Student: The target is a HutD family protein from Achromobacter.

Target sequence: MAQSPDPRGPVRASWLALPPEPWKNGGGVTRTLAVDPAGRWRVSIADIDRDGPYSRFSGYDRVSVVLAGDGVMLQGEGVSVALRPREPAVFGGDALLQSTLVGGPVRVLNLFVLRGAATASVTCSGAAAQRAEVGSLLAGVDERAVTRLVVTAQDYQISRVANACTAATQNDFAVILDITVQESVPN

Starting binder: LEEQIESLKRLFKRVIDSSEGEEEEEENGNRSIVLTEENEDDFQELVEAAQKVALKYPDTNPKFGFLVAELMGVGEAGNLDVEVILEAIKDLQ

Tutor: All structures and binding changes here are computed predictions, not measurements.

Student: What does Gln51Ser do? The binder's Gln51 hydrogen-bonds to target Tyr60 and lies against that ring and Leu114.

Tutor: It is predicted to be tolerated, with no clear gain, so the start remains the working design. Serine loses the packing against Tyr60 but keeps the hydrogen bond and the Leu114 contact, which may be enough.

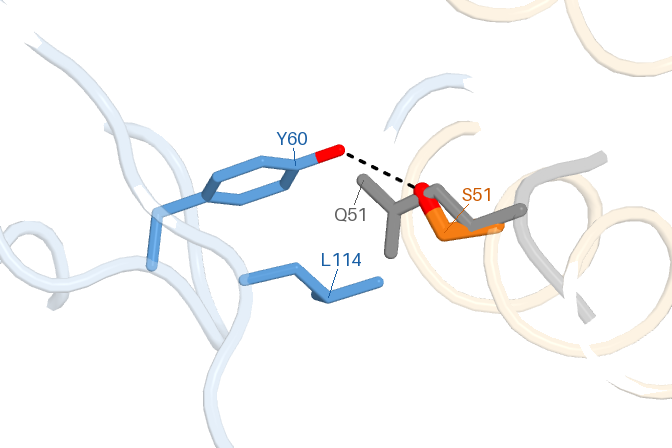
Gln51Ser beside target Tyr60 and Leu114, with the old side chain gray, the new one orange and target residues blue. Here and below, any dashes link polar atoms that lie close in one sampled model; the text goes by what most predictions agree on, which may be fewer bonds.

Student: And Asp41Ser/Gln44Met/Gly65Arg? Asp41 forms a salt bridge with target Arg56, Gln44 hydrogen-bonds to the backbone of Arg56 and Ser58, and Gly65 grazes target residues 37 to 39.

Tutor: The predicted effect is negative, and the candidate has no reliable docked structure. Losing polar partners for the Arg56 loop could explain it, as could crowding from the new arginine.

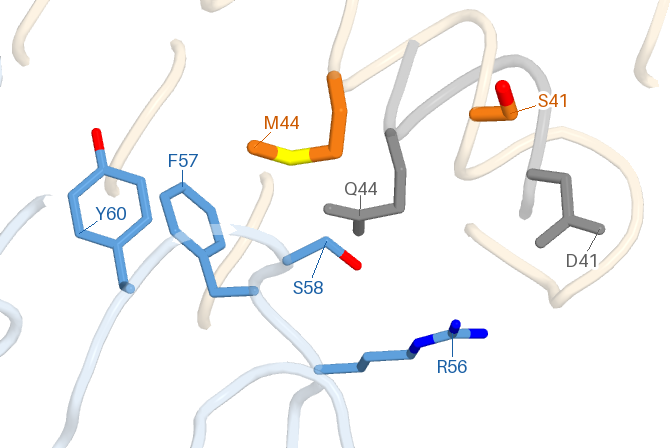
Gln44Met and Asp41Ser near target Arg56, Phe57, Ser58 and Tyr60.

Student: What about Met72Val? That methionine, on the binder's third helix, nestles among target Arg42, Phe57, Tyr60 and Phe112.

Tutor: This is a much poorer predicted binder, with no dependable placement. Short, branched valine probably cannot reach into the aromatic pocket as methionine does.

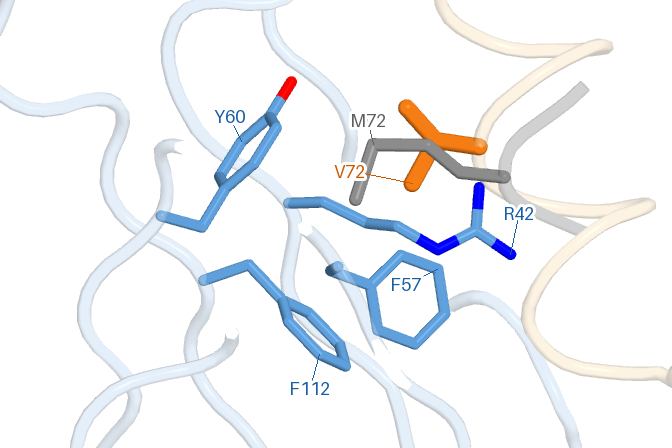
Met72Val with target Arg42, Phe57, Tyr60 and Phe112.

Student: Suppose we take Phe43Leu/Met72Leu, changing that same methionine and a phenylalanine with no lasting target contact?

Tutor: The pair is predicted to be severely damaging, and its position on the target is uncertain. Leucine is hydrophobic, but its branched shape may fit the pocket badly. Losing Phe43 could also disturb the binder's fold, so neither takes sole blame.

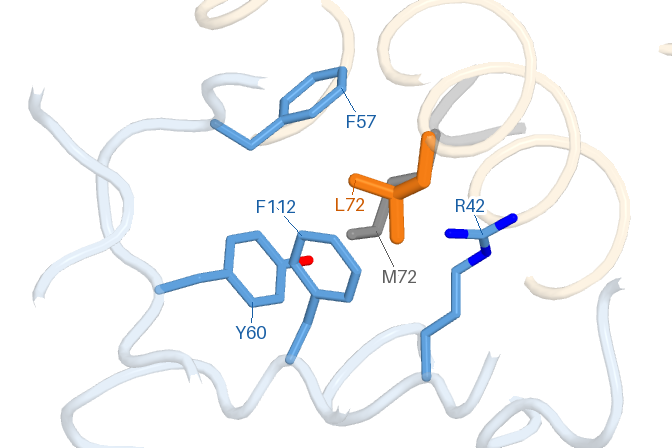
Met72Leu facing target Arg42, Phe57, Tyr60 and Phe112.

Student: How does Met72Glu fare, given that methionine touches target Arg42 as well as the aromatic rings?

Tutor: The predicted effect is strongly negative, with no trustworthy complex. Burying a charge among those rings probably costs more than pairing with Arg42 could repay. Met72 stays.

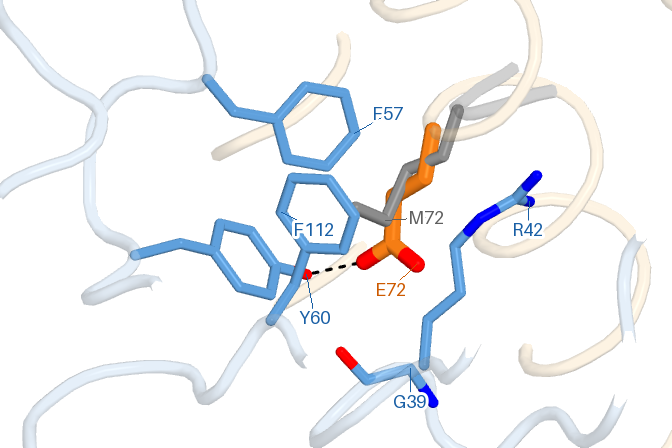
Met72Glu among target Gly39, Arg42, Phe57, Tyr60 and Phe112.

Student: What of Gln44Ile/Gln51Met/Val74Ile? The glutamines hydrogen-bond to the target's Arg56 loop and Tyr60, while Val74 makes no regular contact.

Tutor: It gives a far poorer predicted binder whose docking is unresolved. Hydrophobic side chains cannot replace the glutamines' hydrogen bonds, a plausible cause, though the three mutations cannot be separated.

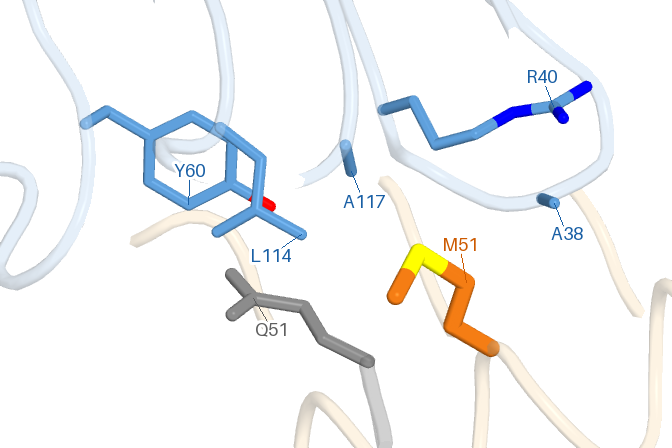
Gln51Met near target Ala38, Arg40, Tyr60, Leu114 and Ala117.

Student: And Glu24Asp/Gly75Ser/Gly78Met? The binder's Glu24 pairs with target Lys24, Gly75 brushes target Phe57, and Gly78 brushes Lys24.

Tutor: These are predicted to be damaging together, and no clear binding arrangement emerges. Aspartate may fall short of the lysine, or the glycine positions may lack room for side chains.

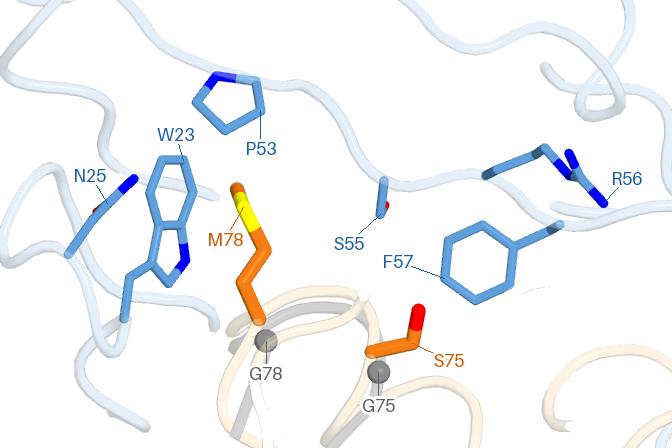
Gly78Met and Gly75Ser with target Trp23, Asn25, Pro53, Ser55, Arg56 and Phe57.

Student: What happens with Gln51Lys, at the position beside target Tyr60 and Leu114?

Tutor: The predicted effect is very negative, leaving no credible pose. Since neutral serine is tolerated, the trouble may be a long, charged side chain against this largely hydrophobic patch.

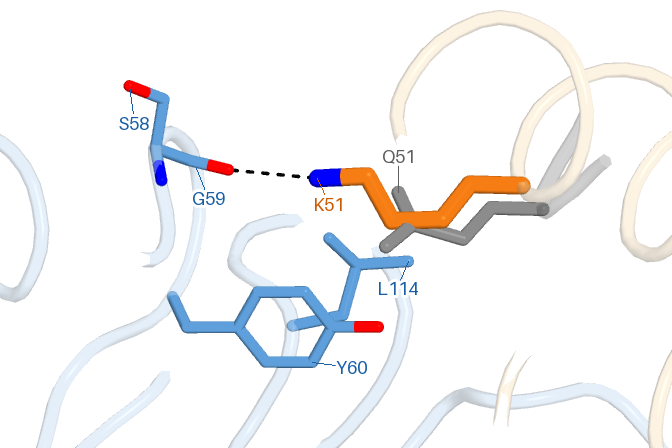
Gln51Lys beside target Ser58, Gly59, Tyr60 and Leu114.

Student: How about Glu40Asp? Glu40, on the binder's second helix, forms a salt bridge with target Arg56.

Tutor: That is predicted to be advantageous and enters the working design. Aspartate keeps the bridge, so the contacts alone do not explain the gain. Perhaps a shorter side chain gives up less freedom on pairing.

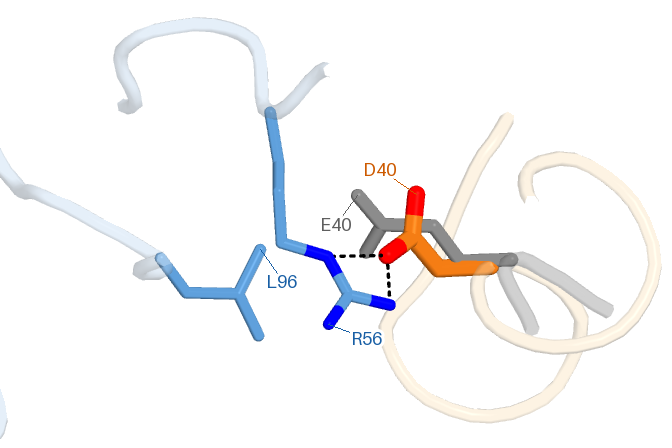
Glu40Asp with target Arg56 and Leu96.

Student: And Gln44Lys/Lys56Tyr? Gln44 holds the backbone of target Arg56 and Ser58, while the binder's Lys56 only skims target Asn187.

Tutor: The candidate is a much poorer predicted binder and cannot be placed with confidence. Lysine cannot accept hydrogen bonds as glutamine can, and it may repel Arg56, though the tyrosine could contribute too.

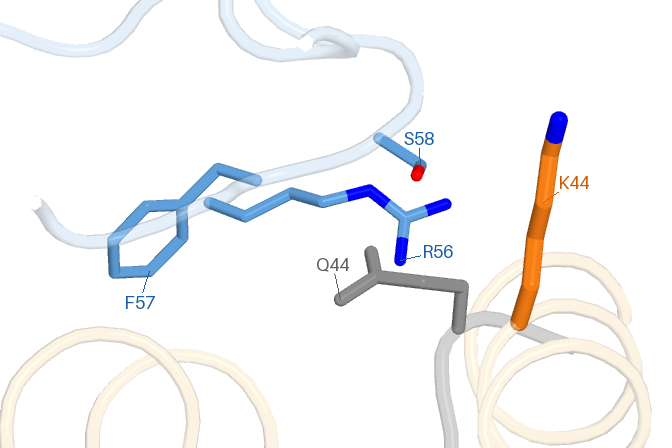
Gln44Lys near target Arg56, Phe57 and Ser58.

Student: What about Glu24Asp/Gln44Leu/Gln51Ile? The old residues engage the target's Lys24, Arg56 loop and Tyr60, respectively.

Tutor: They are predicted to be highly damaging, with the binding geometry left in doubt. As before, losing both glutamines' hydrogen bonds is a likely reason, but the shortened acid may also matter.

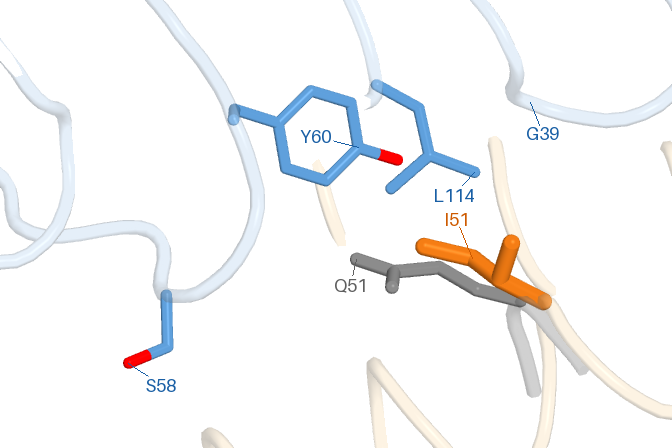
Gln51Ile with target Gly39, Ser58, Tyr60 and Leu114.

Student: What does Val34Pro/Asp59Glu do? Val34 rests against target Lys24, and Asp59, in a binder loop, has no stable contact in the working design.

Tutor: The predicted effect is positive, and both are carried forward. Proline still meets Lys24, and Glu59 finds no steady partner. Proline might stiffen the local backbone, but the contacts do not show which mutation helps.

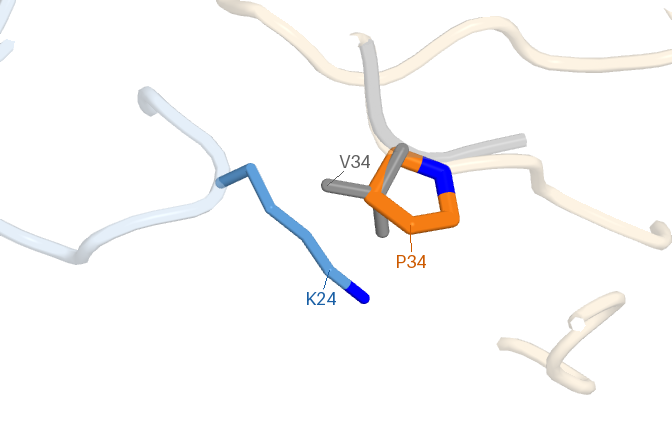
Val34Pro beside target Lys24.

Student: And Glu59Met, replacing that unpartnered glutamate?

Tutor: The predicted effect is neutral, so Glu59 stays. Methionine just reaches target Ser184. The binder's Gln51 trades packing against target Tyr60 for contacts with Gly39 and Leu114, and its Ala77 loses touch with target Glu21. Position 59 seems peripheral.

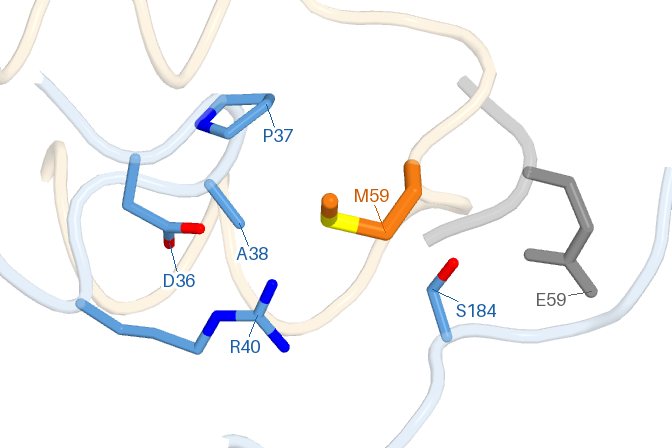
Glu59Met with target Asp36, Pro37, Ala38, Arg40 and Ser184, the old binder overlaid on the new pose.

Student: What about Phe66Glu? Phe66, on the binder's third helix, makes only glancing contact with target Pro37.

Tutor: It yields a better predicted binder and is kept. Glutamate is just as marginal a contact. The binder's Gln51 shifts its packing from target Tyr60 to Leu114, and Gly65 loses a backbone hydrogen bond to Pro37. None of that clearly explains the gain, although an acid may suit a target face bearing several arginines.

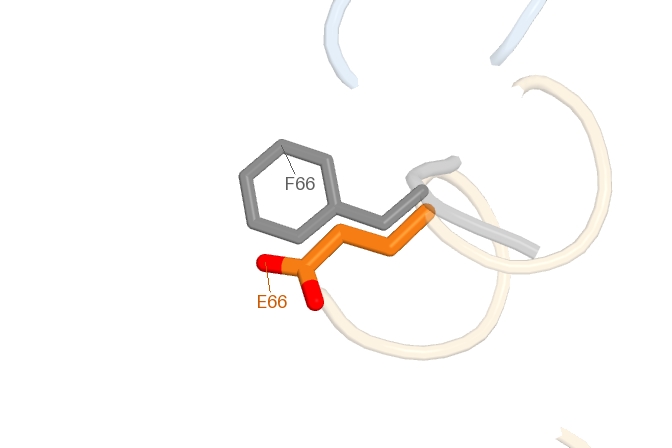
Phe66Glu, with no target residue near enough to be drawn.

Student: And Gln51His? Gln51 now touches target Gly39 and Leu114 and still hydrogen-bonds to Tyr60.

Tutor: It is predicted to be damaging, so glutamine remains. Histidine keeps those contacts, adds packing against Tyr60 and hydrogen-bonds to the Gly39 backbone. The loss is therefore not explained by contacts, though a rigid ring may fit less comfortably than glutamine or serine.

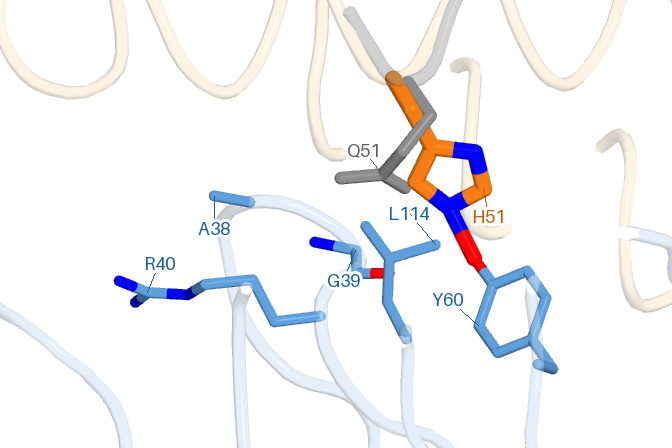
Gln51His among target Ala38, Gly39, Arg40, Tyr60 and Leu114.

Student: How does Glu2Arg/Pro58Arg/Ala77Lys fare? Glu2 and Pro58 currently have no consistent target contact. Ala77 leans on target Trp23 and makes a backbone hydrogen bond with Lys24.

Tutor: The combination is predicted to be advantageous and becomes the working design. Lys77 preserves alanine's contacts and adds a salt bridge to target Glu21. Arg58 touches target Ala38 but sits near the like-charged Arg40, and Arg2 has no steady partner. The new bridge is a plausible cause, though no candidate isolates it.

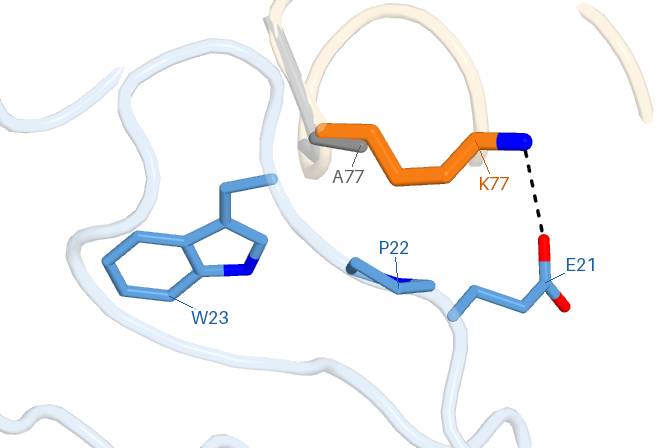
Ala77Lys with target Glu21, Pro22 and Trp23.

Student: Which design comes out best overall?

Tutor: This one, carrying Glu2Arg/Val34Pro/Glu40Asp/Pro58Arg/Asp59Glu/Phe66Glu/Ala77Lys. It is a far better predicted binder than the start, with a confidently modelled interface.

Final binder: LREQIESLKRLFKRVIDSSEGEEEEEENGNRSIPLTEENDDDFQELVEAAQKVALKYRETNPKFGELVAELMGVGEKGNLDVEVILEAIKDLQ

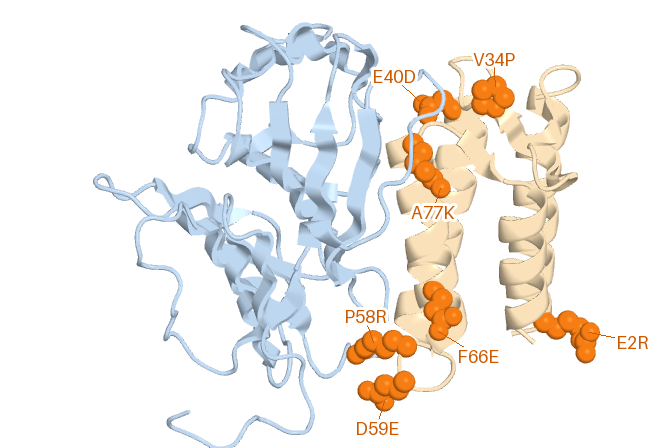
The whole final complex, with the target pale blue, the binder pale orange and side chains that differ from the start as orange spheres.

Student: So what does this target want from a binder?

Tutor: The predictions favor a long, flexible hydrophobic Met72 in the pocket of target Arg42, Phe57, Tyr60 and Phe112. Beside it, the binder's Glu76 pairs with Arg42 and hydrogen-bonds to Ser44, though it is never varied.

Around target Arg56, they favor acids at binder positions 40 and 41, preferably aspartate at 40, with Gln44 bonding to the loop backbone. Position 51 suits a neutral hydrogen-bonding partner for Tyr60, either glutamine or serine. Target Lys24 is held by the binder's Glu24, Pro34 and Asn79, while Lys77 reaches target Glu21. At the edge, position 66 does better with glutamate than phenylalanine.

The predictions argue against branched or charged replacements for Met72, and against lysine or histidine at 51. Replacing Gln44 or filling the glycine positions also looks risky, although that evidence comes only from combined mutations.